# Design review: an antibody Fv against a DUF305 protein

The starting design was an antibody Fv lying across a helical face of a DUF305 domain-containing protein from Alphaproteobacteria. Nothing was assayed; all structures and effects on binding were model predictions.

Target sequence: MKAIAILAASAAMFAAPALAQQSGAQQQGPASMQHGQMAKQDYMKGMQDMHQKMMSANDADPDRAWALKMIEHHRGGIAMSDAVLKHGDDVEAKQMAQKSAEMQRKEIAELQAWLDKHGGRTPKP

Starting design: VH: DVQLQESGPGLVKPSQSLSLTCSVTGYSDDNVHLWNWIRQFPGNKLEWMGYIFLSGFKRYNPSLKNRVSITRDTSKNQFFLKLNSVTAEDTARYYCTREDIYIYYWGQGTLVTVSA VL: DIVMTQSQKFMSTSVGDRVSITCKASQNIGHFLAWYQQKPGQSPKLLIYSASNRHTGVPDRFTGSGSGTDFTLTINNMKSEDLADYFCQQYFDFPYTFGAGTKLELK

This is the structural model for those sequences.
């Protein structure tokens, strides 16, 4: 949901800091804003860690490189699921995030088992 | 490296709650690890009771019909099992485990007897 | 729940034998299958993961095979230290479930 659209709808024409006054009509409290900021930090950290690890997951064999990178991609996906499970409050979103995290763990298991039969889990750039 | 040890009362009366602690050493945080409770009944049957993730979210075996609660204390590297309204059928050896992707690290297990 | 069936509770064997322990899943679980060894007074010990991958330090006389619904743990050249209970476990879906176990005994 765009904060500007909500802020515009609740931008009462009279108040000093427009953002705070706009948010009041949408039942946004200080605790809700704090959780949103903490979730943003967790998403950013998870995405940055994933990007760095995917970039460094190199192998001369393209099949192995793909597997090594996808493991790191899925770790990042799990980190984002953790963030919404920790900071979110919508039951349906949390259920989707939990199922996604569980599925990505199983895919990591498949990738690791394949690597164990194809030269091991250590990158061979 | 990672070691797990269960502790708690070995004897619990029927209708009360069973409470166990898993103490972890060599712990490192990883968002793929699951922290499980598994019990083994007389006669060797194994039952997975539930897990908790690093972030604190959890899943329980439906067979326990909402009697189970798993929690963690990250400041002490501990996680906990609570089982409510116990009966003699809850007599078992209780294990805590860390699942790295497969269940690899097992505690030694602690015997809990439910008896009057 | 996915039911894991080990049809033989006991198997009599001799040192040097080839022993095969079977496990059947009530639905297709792909290769999401682990085997555990448990000796008296000890915790279960992981032997095989992903149906056929040996865990680190497991002797090569242990082999896992199968996929889908039918799985086998084979012990070639059985040794006295292999006398134990053996459990299969699926990790395809929650709740995780185990077979009832197969105990290897000397003839």
């Amino acid at each position: 949901m765009k904060a500007i659209a909500i802020l515009a709808a609740s931008a009462a024409m009279f108040a000093a800091p427009a953002l705070a006054q706009q948010s009041g009509a949408q039942q946004q409290g200080p605790a809700s804003m704090q959780h949103g900021q903490m979730a943003k930090q967790d998403y950013m950290k998870g995405m940055q860690d994933m990007h760095q690890k995917m970039m460094s997951a190199n192998d001369a064999d393209p099949d192995r490189a793909w597997a090594l990178k996808m493991i790191e991609h899925h770790r990042g996906g799990i980190a984002m699921s953790d963030a919404v499970l920790k900071h979110g409050d919508d039951v349906e979103a949390k259920q989707m995030a939990q199922k996604s995290a569980e599925m990505q763990r199983k895919e990591i298991a498949e990738l690791q088992a394949w690597l164990d039969k194809h030269g091991g889990r250590t990158p061979k750039p | 490296d990672v070691q797990l040890q269960e502790s708690g009362p070995g004897l619990v009366k029927p209708s009360q709650s069973l409470s166990l602690t898993c103490s972890v050493t060599g712990y490192s945080d990883d968002n793929v690890h699951l922290w499980n409770w598994i019990r083994q009944f007389p006669g060797n049957k194994l039952e997975w009771m539930g897990y908790i993730f690093l972030s604190g979210f959890k899943r329980y075996n439906p067979s326990l019909k909402n009697r189970v609660s798993i929690t963690r204390d990250t400041s002490k590297n501990q996680f906990f099992l609570k089982l409510n309204s116990v009966t003699a059928e809850d007599t078992a050896r209780y294990y805590c485990t860390r699942e790295d992707i497969y269940i690899y690290y097992w505690g030694q297990g602690t015997l809990v007897t439910v008896s009057a | 729940d996915i039911v894991m069936t080990q049809s033989q509770k006991f198997m009599s064997t001799s040192v040097g034998d080839r022993v095969s322990i079977t496990c059947k899943a009530s639905q297709n679980i792909g290769h999401f299958l682990a085997w555990y060894q448990q000796k008296p007074g000890q915790s279960p010990k992981l032997l095989i993961y992903s149906a056929s991958n040996r865990h680190t330090g497991v002797p090569d006389r242990f082999t896992g095979s199968g996929s889908g619904t039918d799985f086998t743990l084979t012990i070639n050249n059985m040794k006295s230290e292999d006398l134990a209970d053996y459990f299969c476990q699926q990790y395809f879906d929650f709740p995780y479930t185990f077979g009832a176990g197969t105990k290897l005994e000397l003839k």

HC and LC mark the binder's heavy and light chains, and residues without a prefix belong to the target. Numbering is sequential along each chain, with no antibody scheme applied.

In the middle of the site, R105 formed a salt bridge with HC E99 and lay against HC L34 and HC F53. CDR-H1 met R75, while CDR-H2 covered D82, L85, Q98 and E102. CDR-H3 rested on I108 and A109, and the light chain reached along the helix from E102 to K117.

## HC L34V, HC F57R and LC S52Y

Under these three mutations, predicted affinity for the target fell sharply. In the parent sequence, HC L34 touched R105, HC F57 lay against L85 and Q98, and LC S52 hydrogen-bonded to K117. The variant could not be placed reliably and was dropped. Putting a charge beside nonpolar L85 may have hurt, but no mutation was tested alone.

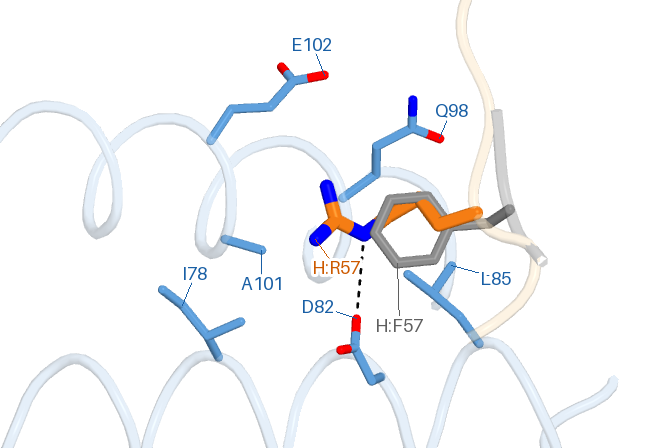
HC F57R, with the old side chain in gray, the new one in orange and target residues including L85 and Q98 in blue. These views use one predicted model apiece and draw its polar contacts as dashes; the text goes by what most predictions agree on, which may be fewer bonds.

## HC I101F

For HC I101F, the predicted call was better binding. The CDR-H3 isoleucine had touched I108 and A109; phenylalanine kept both and also reached R105 and Q112. The broader ring probably covered this nonpolar patch and the flanking side chains more fully, although HC Y102 lost its contact with A109. The mutation entered the parent sequence.

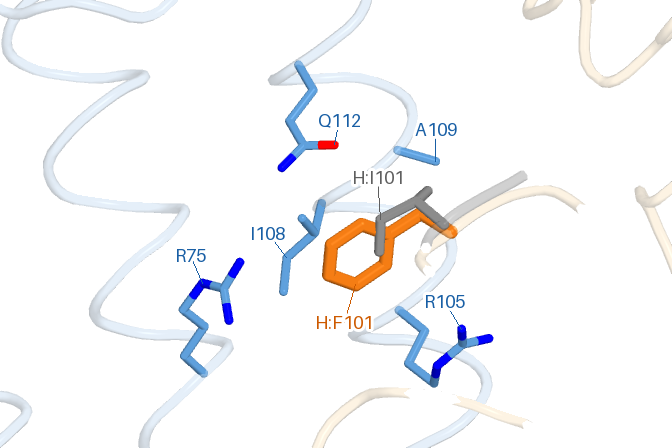
HC I101F with target residues R105, I108, A109 and Q112.

## LC Y49L

The binder carrying LC Y49L underperformed the parent sequence in predicted binding. This framework tyrosine had rested on A113 and hydrogen-bonded to D116. Leucine, shorter and without a hydroxyl, only grazed A109 and A113, so the loss of reach and of the bond likely explained the decline. Tyrosine stayed.

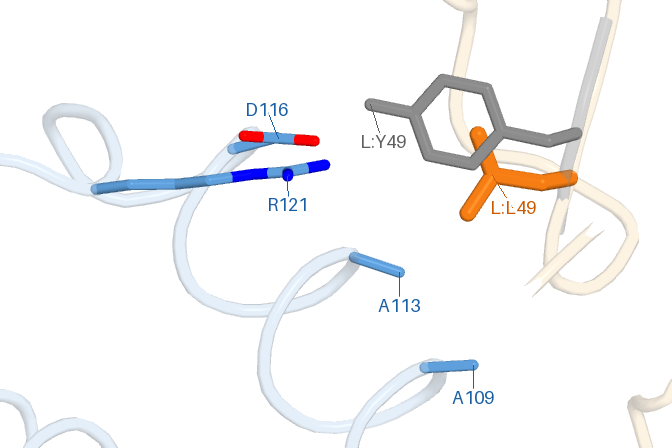
LC Y49L with target residues A109, A113 and D116.

## HC F101K

With HC F101K, modelled affinity dropped steeply. The ring had covered R105, I108, A109 and Q112, whereas the lysine variant had no dependable bound arrangement. A positive charge was presumably ill suited to a nonpolar patch beside an arginine. Phenylalanine was retained.

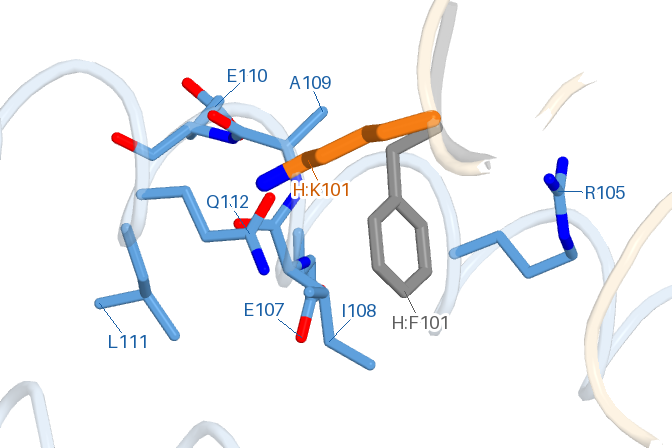
HC F101K, laid onto the earlier design's pose, with target residues R105, I108, A109 and Q112.

## HC R59K

For HC R59K, the call was essentially no difference in predicted binding. Lysine preserved the salt bridge from CDR-H2 to E102, suggesting that either positive side chain could serve. HC F53 lost contact with I78 at no evident cost. The parent sequence kept arginine.

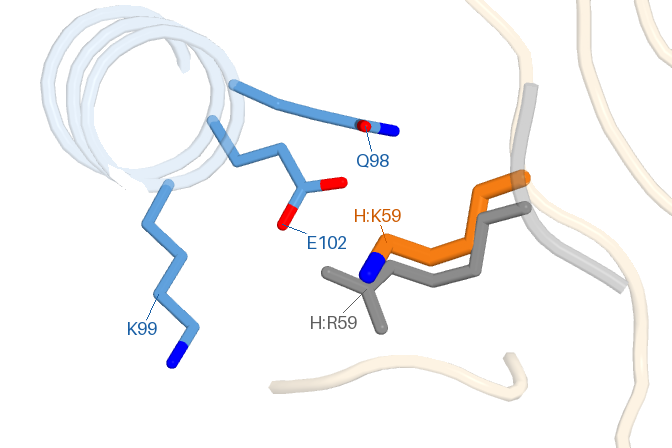
HC R59K with target residues Q98 and E102.

## HC Y51H

The variant carrying HC Y51H fell far short of the parent sequence in computed binding. The CDR-H2 tyrosine had hydrogen-bonded to Q98 and E102 and leaned against the latter. Histidine made no lasting contact, probably because it was too short to reach these partners. The backbone hydrogen bond between HC E99 and R105 also disappeared, and the mutation was discarded.

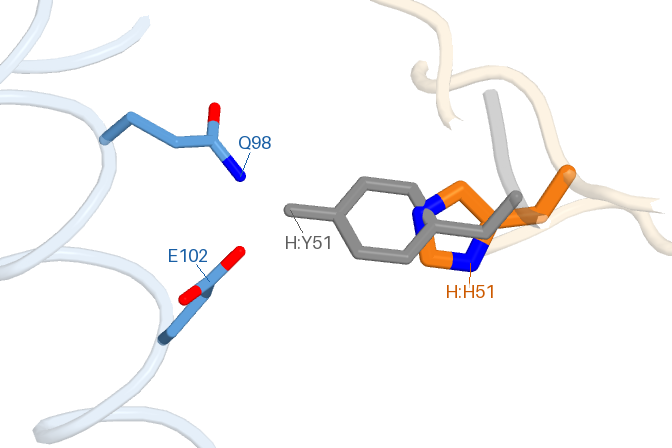
HC Y51H with target residues Q98 and E102.

## HC V32Q

Under HC V32Q, predicted affinity went up. Valine in CDR-H1 had touched I78 and bonded to R105 through its own backbone. Glutamine lay against both I78 and R75 and hydrogen-bonded to the backbone and side chain of R75. Its longer, amide-tipped chain apparently suited this partly polar edge. CDR-H2 also gained contacts with S81, D82 and A97, and the mutation was carried forward.

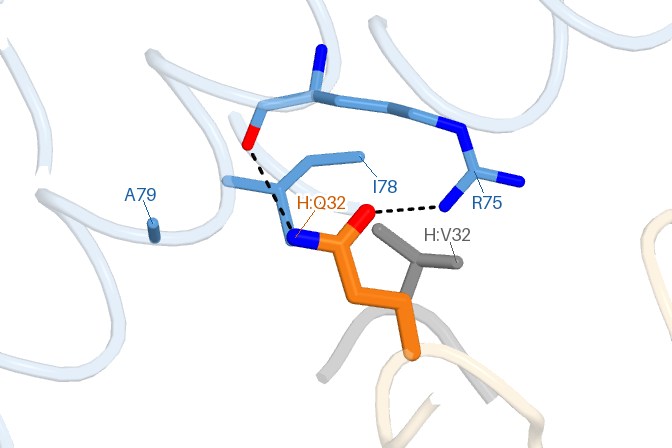
HC V32Q with target residues R75, I78 and A79.

## HC Y102S, HC Y104F and LC G30R

For this trio, the computed call was better binding. In CDR-L1, glycine had made no steady contact, while arginine formed a salt bridge with E110. HC Y102S reduced packing against K106 and A109 to a faint touch on A109, and neither ring at HC 104 engaged the target. K106 exchanged its hydrogen bond with LC F92 for bonds with LC Y91 and LC Y96.

The new charge pair was a plausible contributor, as was the rearrangement around K106, but their effects were not separated. All three mutations joined the parent sequence.

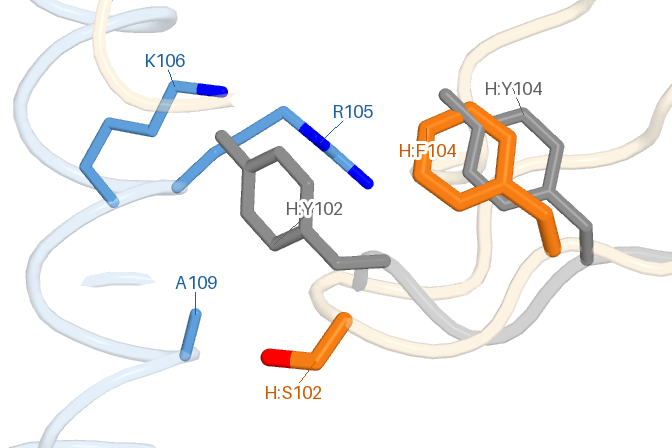
HC Y102S and HC Y104F with target residues R105, K106 and A109.

## HC L54T, HC E99A and LC S52N

The binder with these mutations was predicted to bind far less well than the parent sequence. Previously, HC E99 had formed salt bridges with R105 and K106, HC L54 had touched I78 and D82, and LC S52 had hydrogen-bonded to K117. No trustworthy pose emerged for the variant. Removing the acid between two basic residues was the likeliest cause, though the other mutations could have contributed. None was kept.

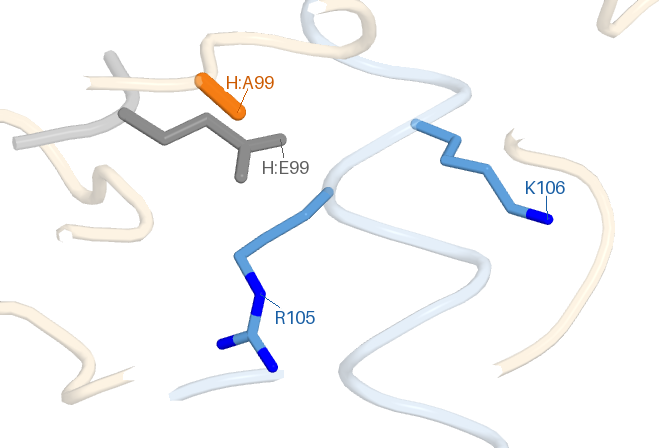
HC E99A with target residues R105 and K106.

## HC K58Q, HC R59S and LC N53A

Under this combination, expected affinity went down markedly. HC K58Q preserved its backbone hydrogen bond to Q98, but HC R59S gave up the E102 salt bridge and merely brushed Q98 and E102. LC N53A lost both a hydrogen bond to the A113 backbone and contact with K117. Shortening polar side chains in two separate regions may have compounded the damage. The parent sequence stood.

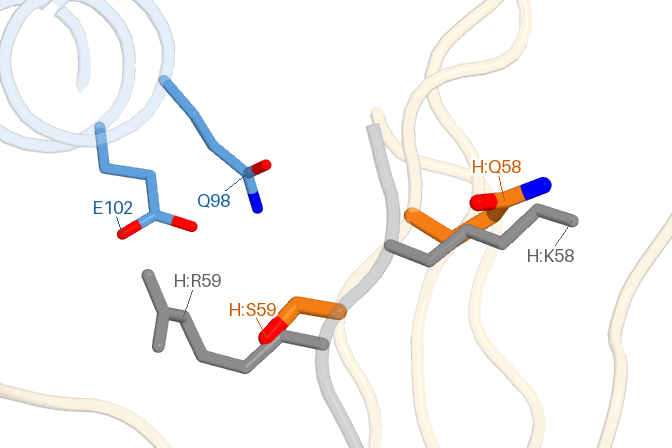
HC R59S and HC K58Q with target residues Q98 and E102.

## HC L54F

For HC L54F, the modelled call was no real difference. The CDR-H2 leucine had touched I78 and D82, while phenylalanine held no stable contact. The leucine's packing may have been dispensable, or offset by gains such as a hydrogen bond from HC Q32 to R75. Leucine remained.

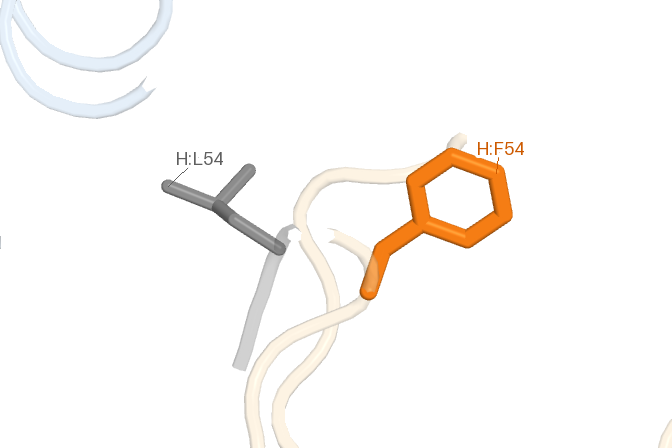
HC L54F, with the old binder laid onto the new pose and no target residue close enough to be drawn.

## HC F53T

The variant carrying HC F53T roughly matched the parent sequence in predicted binding. The ring had lain against I78 and R105, whereas threonine scarcely reached R105. Nearby, HC L54 lost its contacts, while HC S55 settled against D82 and HC R59 against E102. This stretch of CDR-H2 seemed able to redistribute its packing. The mutation was not adopted.

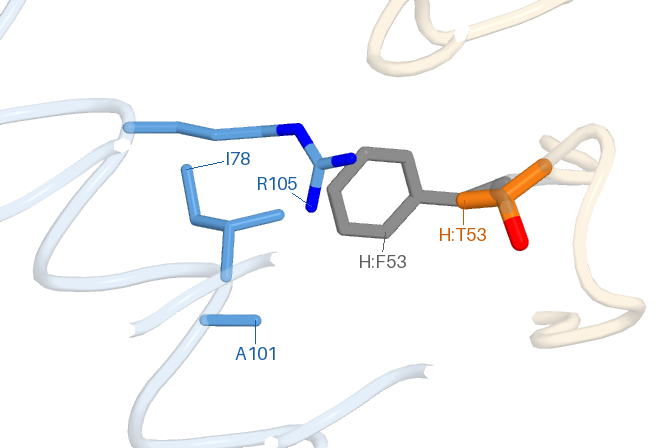
HC F53T with target residues I78, A101 and R105.

## HC F57Y, HC F101W and LC N53Y

With these aromatic mutations, computed affinity went down. HC F101W kept the existing contacts and extended to R75, I78 and Q112. HC F57Y retained L85 and Q98 but traded S81 and A97 for D82. LC N53Y stayed against K117 and moved its hydrogen bond from the backbone of A113 to that of D116.

The added bulk may have disturbed the fit, but the contacts did not clearly explain the decline. The variant was set aside.

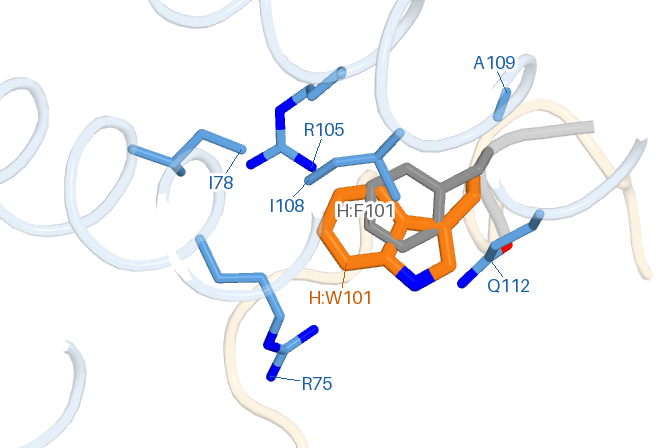
HC F101W with target residues R75, I78, R105, I108, A109 and Q112.

## HC L54R, LC Y91W and LC F94L

For this set, the predicted call was worse binding. HC L54R lost contact with I78 and D82. In CDR-L3, LC Y91W exchanged a backbone hydrogen bond to K106 for packing against A109, and LC F94L no longer reached E102. HC Y51 also lost its bond to Q98 and its packing against E102.

Since HC L54F had shed the same leucine contacts harmlessly, suspicion fell on the CDR-L3 mutations or the added charge. None was carried forward.

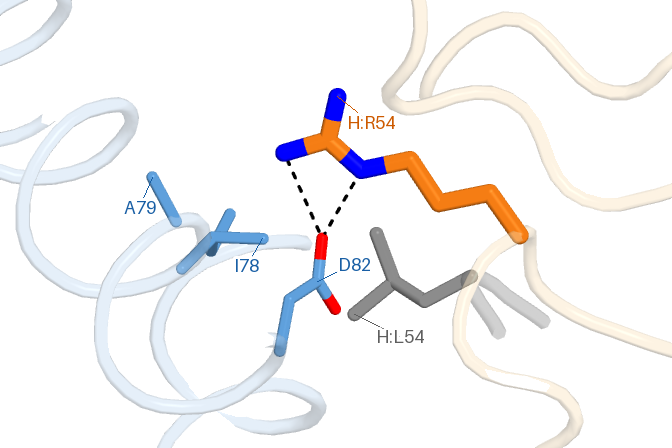
HC L54R with target residues I78, A79 and D82.

## The final design and what the target favored

The best design combined HC V32Q, HC I101F, HC Y102S, HC Y104F and LC G30R. It was predicted to bind far better than the starting design, with a confidently modelled interface.

Final design: VH: DVQLQESGPGLVKPSQSLSLTCSVTGYSDDNQHLWNWIRQFPGNKLEWMGYIFLSGFKRYNPSLKNRVSITRDTSKNQFFLKLNSVTAEDTARYYCTREDFSIFYWGQGTLVTVSA VL: DIVMTQSQKFMSTSVGDRVSITCKASQNIRHFLAWYQQKPGQSPKLLIYSASNRHTGVPDRFTGSGSGTDFTLTINNMKSEDLADYFCQQYFDFPYTFGAGTKLELK

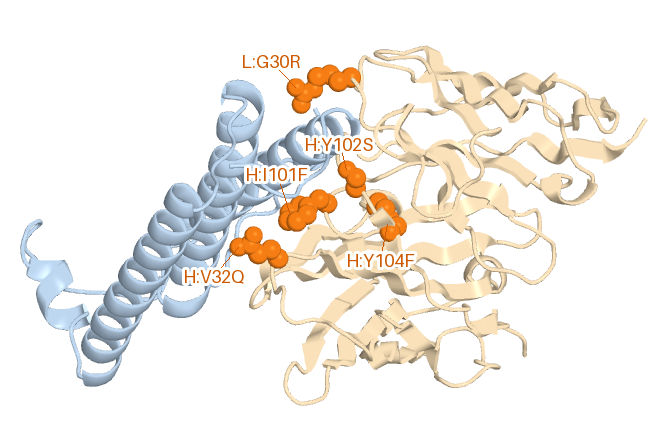
The final complex, with the target in pale blue, the binder in pale orange and the side chains that differ from the start as orange spheres.

The clearest preferences came from single mutations. The predictions favored phenylalanine at HC 101 over I108 and A109, glutamine at HC 32 beside R75, and tyrosines reaching from HC 51 to Q98 and E102 and from LC 49 to D116.

They also appeared to favor complementary charges, though this rested largely on combined mutations: an acid at HC 99 for R105 and K106, arginine or lysine at HC 59 for E102, and arginine at LC 30 for E110. HC 53 and HC 54 each tolerated a substitution without benefit.

The predictions argued against a positive charge at HC 101 and against shortening the tyrosine at HC 51 or LC 49. Less directly, they discouraged removing salt bridges or enlarging several interface residues at once.